The binder covers a patch of helices and an adjoining loop on a LuxR family two-component transcriptional regulator from Bacteroidota. Nonpolar side chains line much of this surface, charged residues lie among them, and the loop offers backbone groups for hydrogen bonding.

Target sequence, possibly a single domain of the protein: MSTPSTIRIAIADDHTVMRSGLAELIRTLGDFEIIMQVNNGLMLLEALARAEVLPHICILDINMPELNGYETTMRLRTAYPQIPVLALSMYENEFSIVKMLRCGAKGFLHKGADPEELLLALQTVHSGSYFHSEMMLINTIRRAGSAQSMNITDRETEFLENCCSDLSYKEIATKMGVSLHTVHGYRDTLFSKLRLKSRTALAVYALKKGVVTD

The starting design, a helical minibinder of 73 residues: PDFEKIIRELAGFSPEEQERRARKLFASLNNKEFSELEKTLLRMRRENKGDLRLLMAASNLATIALLGWFDQQ

Predicted starting complex, target first:
Amino acid sequence: MSTPSTIRIAIADDHTVMRSGLAELIRTLGDFEIIMQVNNGLMLLEALARAEVLPHICILDINMPELNGYETTMRLRTAYPQIPVLALSMYENEFSIVKMLRCGAKGFLHKGADPEELLLALQTVHSGSYFHSEMMLINTIRRAGSAQSMNITDRETEFLENCCSDLSYKEIATKMGVSLHTVHGYRDTLFSKLRLKSRTALAVYALKKGVVTD
Amino acid sequence: PDFEKIIRELAGFSPEEQERRARKLFASLNNKEFSELEKTLLRMRRENKGDLRLLMAASNLATIALLGWFDQQ
């Protein structure tokens, strides 16, 4: 009797209930074994360094304490290029998706994805292919394919993040090292790009799209 | 271009070869062509839910196209 090949999974997520629930779900989806469950990227790297048996796939949350998902993925690409990374996100953040893929991740999945999508994601990255969740793919492609595409710059993203704070525009300008006139420029450009009319709307947009990591 | 035919042909290659070919083929798409590719990939994913190889290829190719498009911006 031949033994089927079991796919070994490591999970890094600082949310204990979510991590445990994900592990249980994965065990029900197929011939998977959870060989590591850790709270952050540093613990993941330490566990891999001591492991006698390596995982086939690392699943990791983008926003982990100590060593975040971006840094963790870059280190995994260097030290363990044979292990695909599947990133998890609570938010549909186009910038985070692209950033993680450029760091070396093989895929992205929303934490609320249904079991069929999780199974497809695991099978896809294990095969060596890239995976996006359908929801993230739809949203990202729509933005990328628009003639009015949201070419939101890194500086505009930084401004959006500060819009979620209690800082005045003048205080934001000081924090960003620019003039108040420049901050008003970011605001006006984003009003045009996003078809929004208030700072409150910019803050809501930033939170809904996952630009803000908090 | 007939993106569905192209995608089905690419899905017959290994993931590594799919990536190599897709990067060349999709590297210079204009915005209209990228939108047409986007719509084709999404449709094929919905219409072929029982075809695991095609679903994996569509996801792989969509991601590669997206990364290439962002690199051009």
């Amino acid at each position: 009797m031949s033994t089927p090949s079991t796919i070994r999974i490591a999970i890094a997520d600082d949310h204990t209930v979510m991590r445990s629930g994900l592990a249980e779900l994965i065990r029900t989806l197929g011939d998977f074994e959870i060989i590591m469950q850790v709270n952050n990227g540093l613990m993941l790297l330490e566990a891999l360094a001591r492991a006698e048996v390596l995982p086939h796939i690392c699943i990791l949350d983008i926003n982990m304490p100590e060593l975040n998902g971006y840094e963790t993925t870059m280190r995994l690409r260097t030290a363990y290029p044979q292990i695909p990374v599947l990133a998890l996100s609570m938010y549909e953040n186009e910038f985070s998706i692209v950033k993680m893929l450029r760091c070396g991740a093989k895929g992205f999945l929303h934490k609320g994805a249904d079991p069929e999508e999780l199974l497809l994601a695991l099978q896809t990255v294990h095969s060596g292919s890239y995976f996006h969740s359908e929801m993230m793919l739809i949203n990202t492609i729509r933005r990328a394919g628009s003639a009015q595409s949201m070419n939101i710059t890194d500086r505009e993203t930084e401004f959006l993040e500060n819009c979620c704070s209690d800082l005045s525009y003048k205080e934001i300008a000081t924090k960003m090292g620019v003039s108040l006139h420049t901050v008003h420029g970011y605001r006006d450009t984003l009003f045009s790009k996003l078809r929004l009319k208030s700072r409150t709307a910019l803050a809501v947009y930033a939170l809904k799209k996952g630009v803000v990591t908090d | 271009p007939d993106f569905e035919k192209i995608i089905r042909e690419l899905a017959g290659f290994s993931p590594e070869e799919q990536e190599r070919r897709a990067r060349k083929l999709f590297a210079s798409l204009n915005n209209k062509e990228f939108s047409e590719l986007e719509k084709t990939l999404l449709r094929m994913r919905r219409e072929n839910k029982g075809d695991l190889r095609l679903l994996m290829a569509a996801s792989n190719l969509a991601t590669i196209a997206l990364l290439g498009w962002f690199d051009q911006q």

All structures and effects described here are computed from models of the interface, not measured. Each mutant is made from, and compared with, the current lead, initially the starting design. Edits always refer to binder residues.

## Mutant 1: F70V

F70V, near the end of helix 4, is predicted to be neutral. The phenylalanine rests against target V98, whereas the shorter valine only grazes target R102. The ring's contact appears dispensable in this setting, but removing it brings no advantage, and F70 stays.

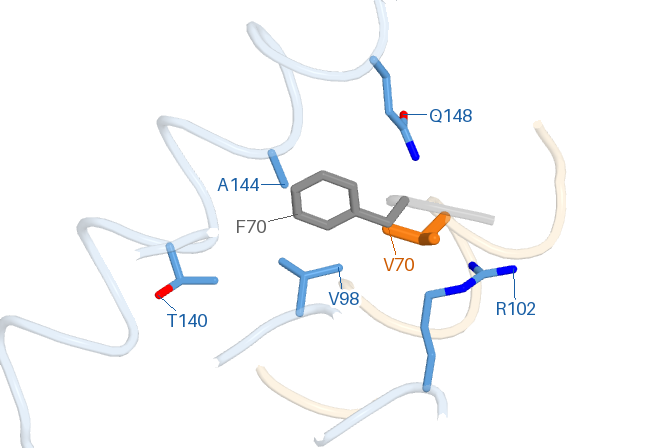
F70V beside target V98 and R102, with the old side chain in gray, the new one in orange and target residues in blue. Throughout, dashed lines are the polar contacts of just the one model drawn; the description keeps to bonds found in a majority of the models.

## Mutant 2: P15I

With P15I, in helix 2, the modelled interaction is about as strong as before. Proline touches G128 in the target loop, and isoleucine extends that contact to target S129. Small additions elsewhere, including a hydrogen bond from binder N60 to target S129, yield no net benefit. The edit is set aside.

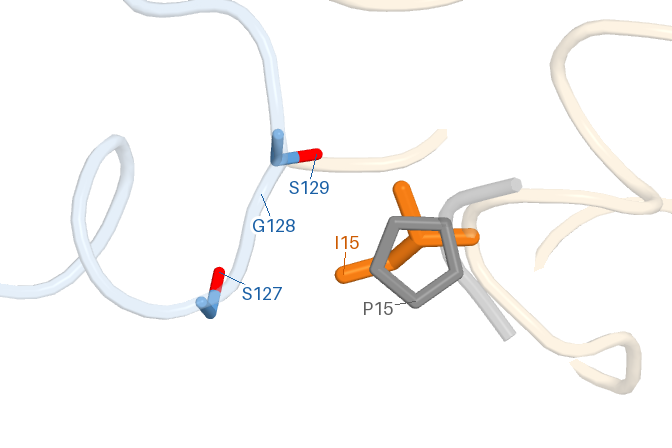
P15I next to target S127, G128 and S129.

## Mutant 3: N30S and M56I

The pair N30S and M56I is predicted to improve binding. Position 30 lies in a binder loop and has no steady target contact with either side chain. In helix 4, methionine lies against target Q123 and T124, while isoleucine only brushes T124 and S129.

These local contacts do not explain the gain. New salt bridges elsewhere, from binder E19 to target K106 and from binder R45 to target E134, may contribute, but neither edit can be credited alone. Both are carried into the current lead.

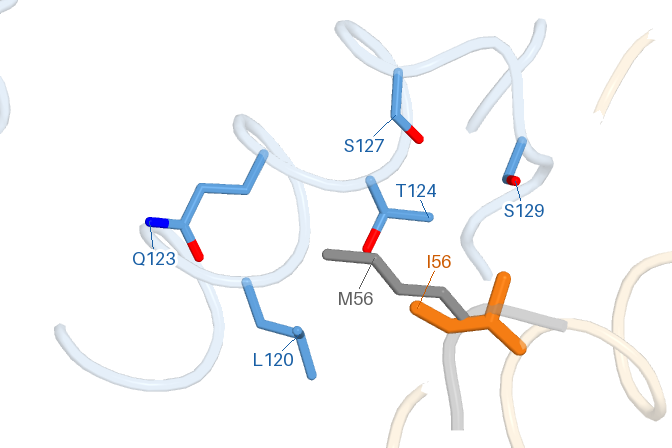
M56I among target Q123, T124 and S129.

## Mutant 4: E38F

E38F, in helix 3, makes the modelled interaction much stronger. Glutamate forms a salt bridge with target R142; phenylalanine instead settles against target L137, T140 and I141. The binder shifts, bringing its K39 onto target I141 and its L42 onto target E134 and L137, while its E19 loses the bridge to target K106.

Covering this largely nonpolar helix face with a ring probably outweighs the lost ion pairs, which must compete with water. This mutant becomes the current lead.

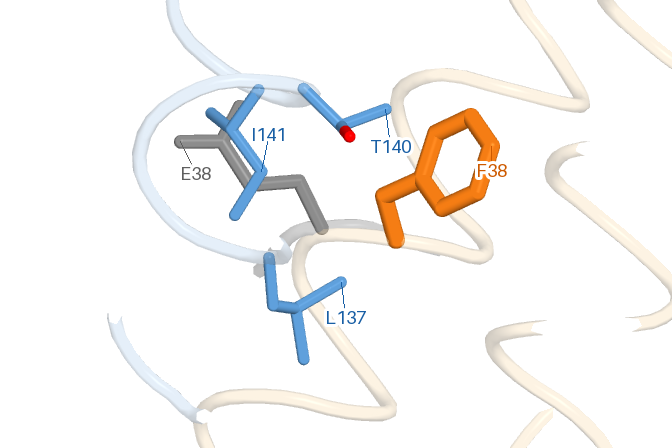
E38F against target L137, T140 and I141, with the old binder laid onto the new pose.

## Mutant 5: F38W

F38W, at the same position, is computed to be highly unfavorable. Tryptophan meets the same target residues as phenylalanine, L137, T140 and I141, but binder L66 loses contact with target H132. The larger indole may fit less closely and disturb neighboring packing, which suggests that the site selects for size and shape as well as nonpolar character. F38 is retained.

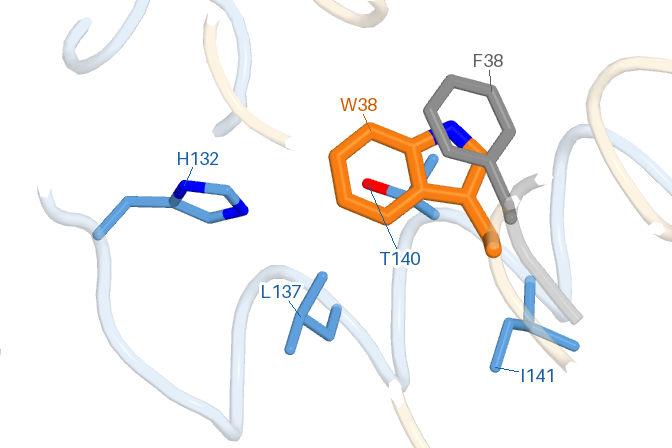
F38W with target H132, L137, T140 and I141.

## Mutant 6: R45A and L67F

When R45A in helix 3 is combined with L67F in helix 4, the modelled interface deteriorates. Arginine hydrogen-bonds to the backbone of target H132 and lies along S133 and E134; alanine merely skims target I138 and I141. At position 67, phenylalanine keeps leucine's contact with target L101 and adds V98 and R102.

The binder also moves, and its F38 leaves target L137, T140 and I141. Either a lost polar anchor or added bulk could drive this displacement. Neither edit is kept.

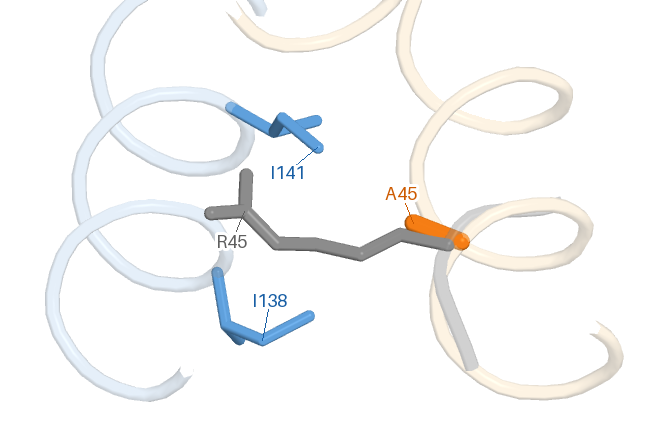
R45A near target I138 and I141, with the old binder superimposed on the new pose.

## Mutant 7: I56M

I56M restores the starting residue in helix 4 and is predicted to be neutral. Isoleucine now contacts target T124, and methionine reaches Q123 and S127 as well. The wider reach adds no evident value, so the position seems to accept either nonpolar side chain in this pose. The current lead keeps I56.

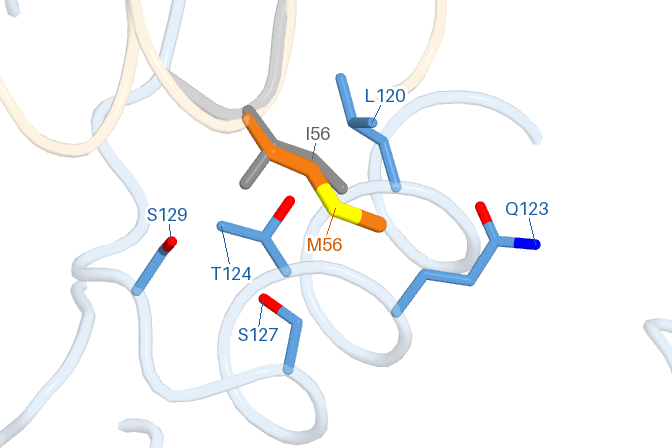
I56M beside target Q123, T124 and S127.

## Mutant 8: T63L

T63L, in the middle of helix 4, is predicted to impair binding severely. Threonine sits against target L101 and Y130 and hydrogen-bonds with H132. Leucine touches the same residues without the hydrogen bonding, and binder L66 loses its contact with target H132.

A small side chain bearing a hydroxyl suits a site where nonpolar and polar groups meet. Leucine probably crowds it while depriving the histidine of a partner. T63 stays.

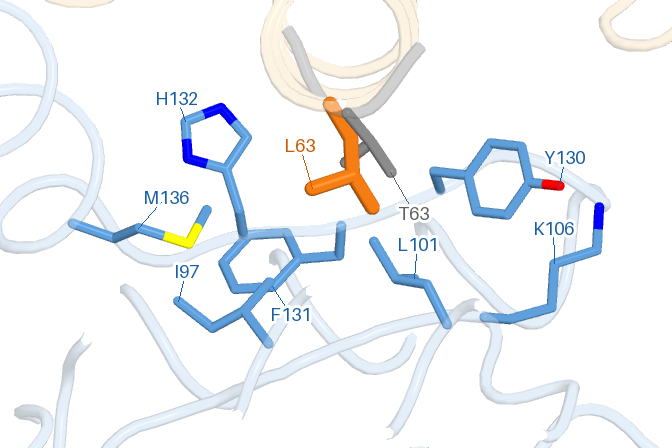
T63L surrounded by target L101, Y130, F131 and H132.

## Mutant 9: E19W

With E19W, in helix 2, the modelled interaction gets much weaker. Glutamate only just reaches target Y130, whereas tryptophan leans fully against it. Meanwhile, the hydrogen bond between binder T63 and target H132 disappears. The bulky ring may disturb how the binder sits on the target loop, at a cost greater than the new aromatic contact repays. The edit is dropped.

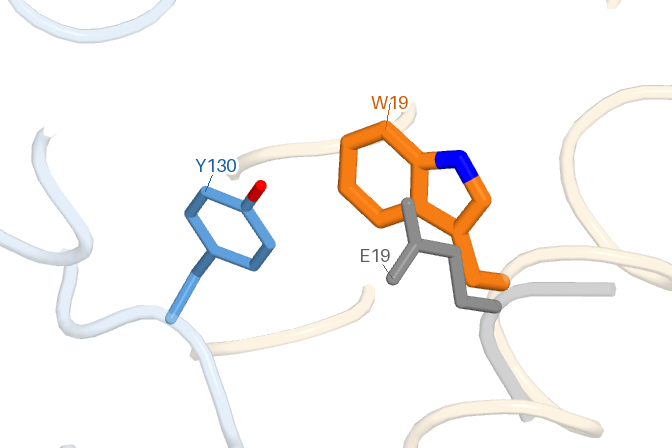
E19W next to target Y130.

## Mutant 10: K39Q and Q73K

Together, K39Q and Q73K leave predicted binding essentially unchanged. In helix 3, glutamine contacts target I141 as lysine does, suggesting that this contact needs no positive charge. Position 73, at the binder's C terminus, has no lasting target contact before or after. Neither edit is adopted.

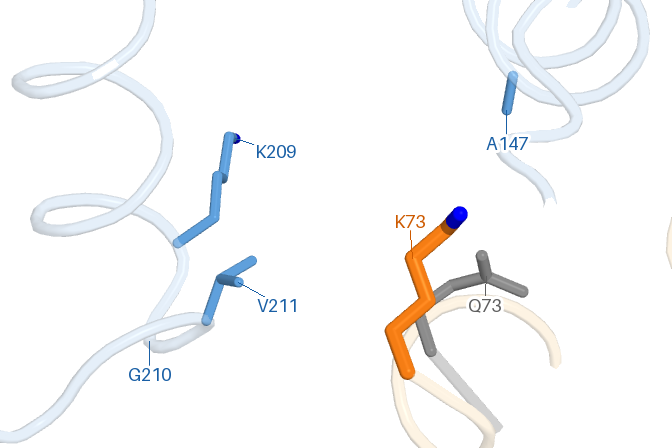
Q73K shown with target A147, K209, G210 and V211.

## Mutant 11: W69T and F70K

The adjacent edits W69T and F70K, in helix 4, are predicted to be strongly deleterious. W69 covers target T140, R143 and A144, and F70 meets target F95 and V98. Their replacements make only glancing contacts, threonine with target D154 and lysine with target R102. The pose changes, and binder P15 leaves the target loop.

Stripping both rings probably unseats this end of the helix. The earlier tolerance of F70V hints that W69 matters more, but lysine near a positively charged arginine could carry its own penalty. Both aromatic residues remain.

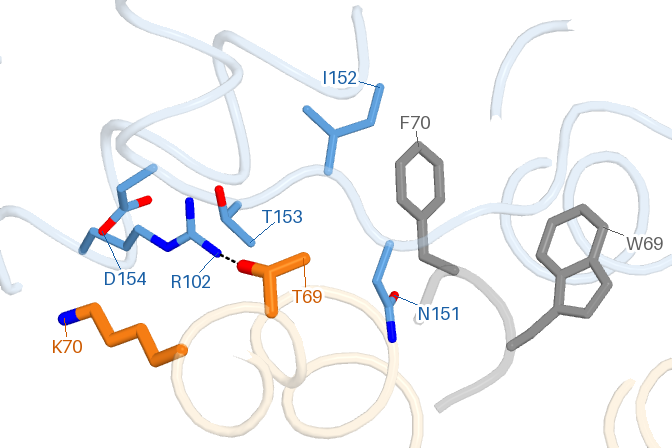
W69T and F70K with target R102 and D154, the old binder overlaid on the new pose.

## Mutant 12: K32R and D71I

K32R in helix 3, paired with D71I in helix 4, is computed to be neutral. Neither lysine nor arginine at position 32 engages the target steadily. D71 forms a salt bridge with target R102, which isoleucine only brushes. That bridge may be worth little, or gains elsewhere, such as binder F38 reaching target H132, may offset its loss. The current lead is unchanged.

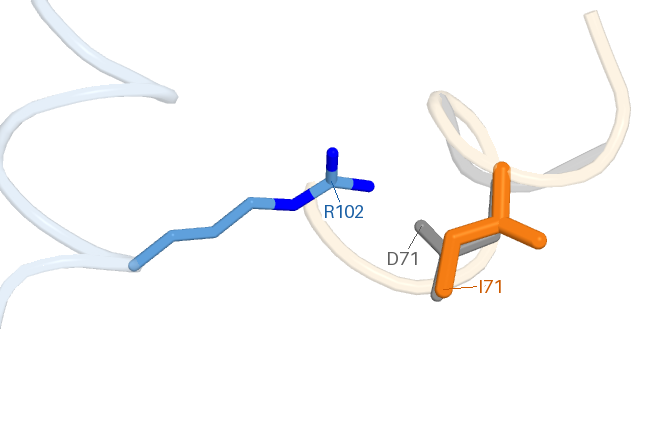
D71I beside target R102.

## Mutant 13: L66Y

With L66Y, in helix 4, the modelled interface improves. Leucine contacts target V98 and H132; tyrosine preserves both contacts and extends to E94 and T140. Binder A62 also comes against target L137, and binder I56 against target S127.

The longer aromatic side chain seems to fill the space between target helices more completely. Its hydroxyl may suit the polar neighbors, although no hydrogen bond is evident. L66Y joins the current lead.

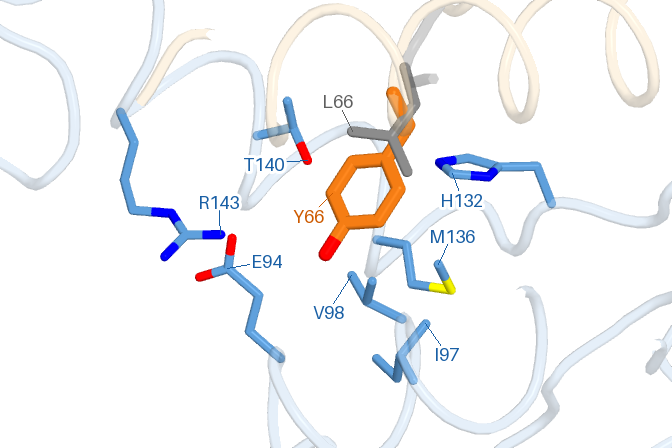
L66Y among target E94, V98, H132 and T140.

## Mutant 14: R45F and R46M

R45F and R46M, neighbors in helix 3, are together predicted to impair binding greatly. R45 forms a salt bridge with target E117 and a hydrogen bond to the H132 backbone, while R46 pairs with target E134. Phenylalanine instead lies on target E134, L137 and I138, and methionine on I138.

Neither can replace arginine's charge or hydrogen bonding. As in the mutant containing R45A, the binder shifts and its F38 loses target L137 and T140. The recurrence suggests that R45 helps set the pose, though neither mutant isolates it. Both arginines are kept.

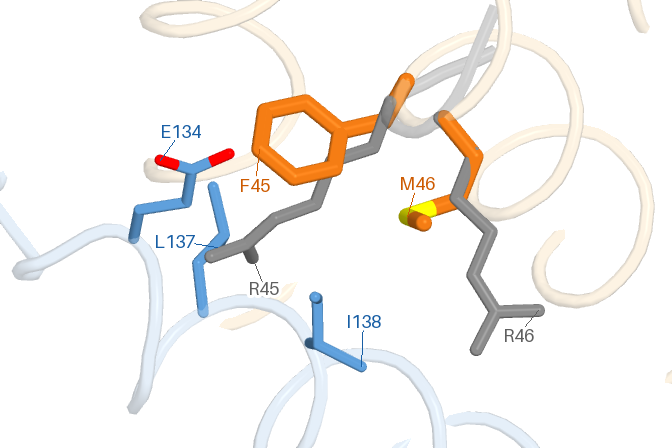
R45F and R46M near target E134, L137 and I138, with the old binder laid onto the new pose.

## Mutant 15: E19K

E19K reverses a charge in helix 2 and is predicted to be neutral. Lysine, like glutamate, makes only marginal contact with target Y130. Read alongside E19W, this suggests that the position tolerates flexible side chains of either charge better than a large rigid ring. E19 stays.

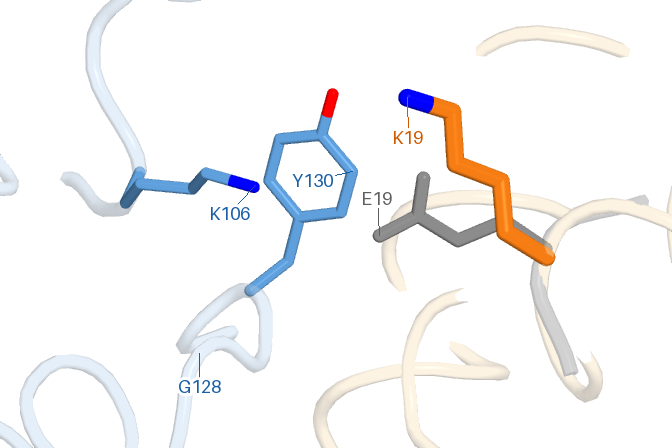
E19K with target K106, G128 and Y130.

## Mutant 16: R46Q and N60Q

After R46Q in helix 3 and N60Q in helix 4, the modelled interaction holds steady. Q46 replaces the salt bridge to target E134 with a hydrogen bond. Q60, like asparagine, touches target S129 and hydrogen-bonds to the Y130 backbone, partly through its own main chain. Both edits preserve a polar partnership, which plausibly explains the tolerance. Neither is carried forward.

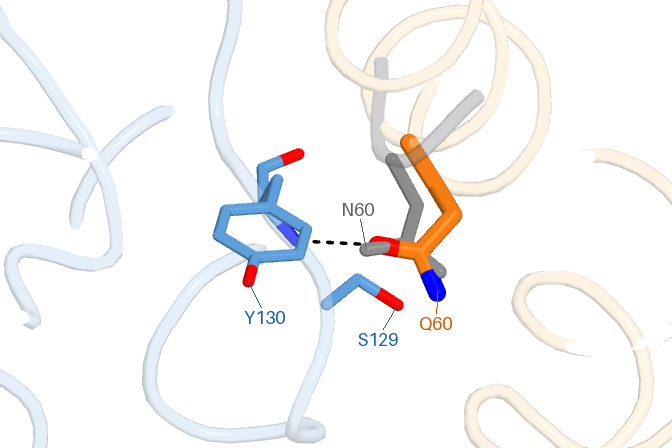
N60Q alongside target S129 and Y130.

## Mutant 17: S35D

S35D, early in helix 3, has little effect on predicted binding. Serine rests against target A144, while aspartate lightly touches I141 and A144. The serine contact seems to contribute little, and the new carboxylate finds no charged partner. The current lead retains S35.

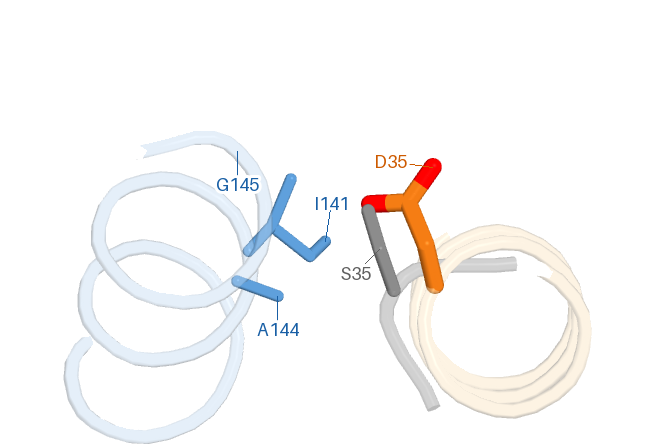
S35D near target I141, A144 and G145.

## Mutant 18: L41N

L41N, also in helix 3, is computed to be neither favorable nor unfavorable. Both side chains contact target L137, so this position apparently need not be nonpolar. Binder R45 loses its salt bridge to target E117 but keeps its hydrogen bond to the H132 backbone, hinting that the bridge is dispensable. The edit is not taken up.

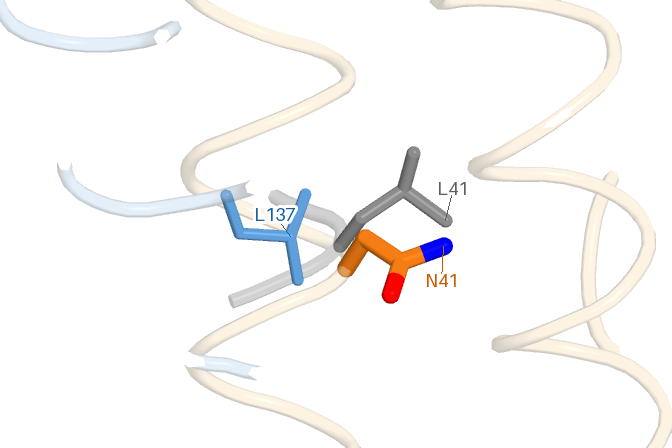
L41N beside target L137.

## The final design and the target's preferences

The best design overall is mutant 13, which carries N30S, E38F, M56I and L66Y. It is predicted to bind far better than the starting design, and its interface is modelled with confidence.

Final sequence: PDFEKIIRELAGFSPEEQERRARKLFASLSNKEFSELFKTLLRMRRENKGDLRLLIAASNLATIAYLGWFDQQ

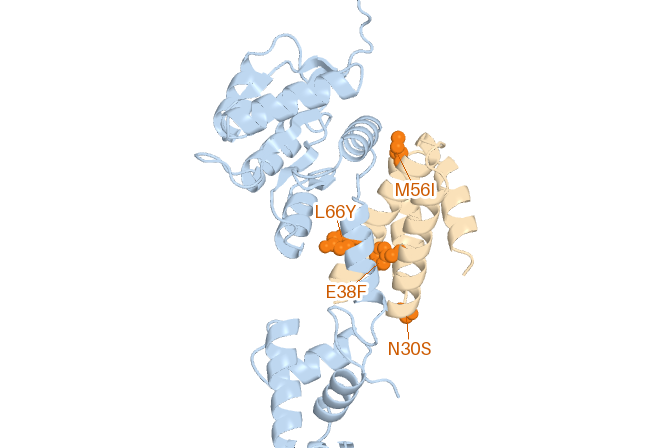
The final complex, with the target in pale blue, the binder in pale orange and side chains that differ from the start as orange spheres.

The predictions favor a binder that places well-fitted aromatic rings on the target's helices and hydrogen-bonding groups along its loop. Binder position 38 does best, among the residues tried, with phenylalanine over target L137, T140 and I141. Position 66 prefers tyrosine to leucine, spanning target E94, V98, H132 and T140. At position 63 the models favor a small threonine that bonds to target H132, while binder S59 and N60 engage the loop's backbone. Paired edits support, less directly, keeping binder R45 at the target H132 backbone and binder W69 over target T140, R143 and A144.

The models disfavor tryptophan at binder positions 19 and 38, leucine at 63, nonpolar replacement of both R45 and R46, and the pairs R45A with L67F and W69T with F70K. They tolerate the edits tried at positions 15, 35, 39, 41, 56 and 71. Added contact appears to pay only when it leaves the F38 packing and the hydrogen bonds to the target loop in place.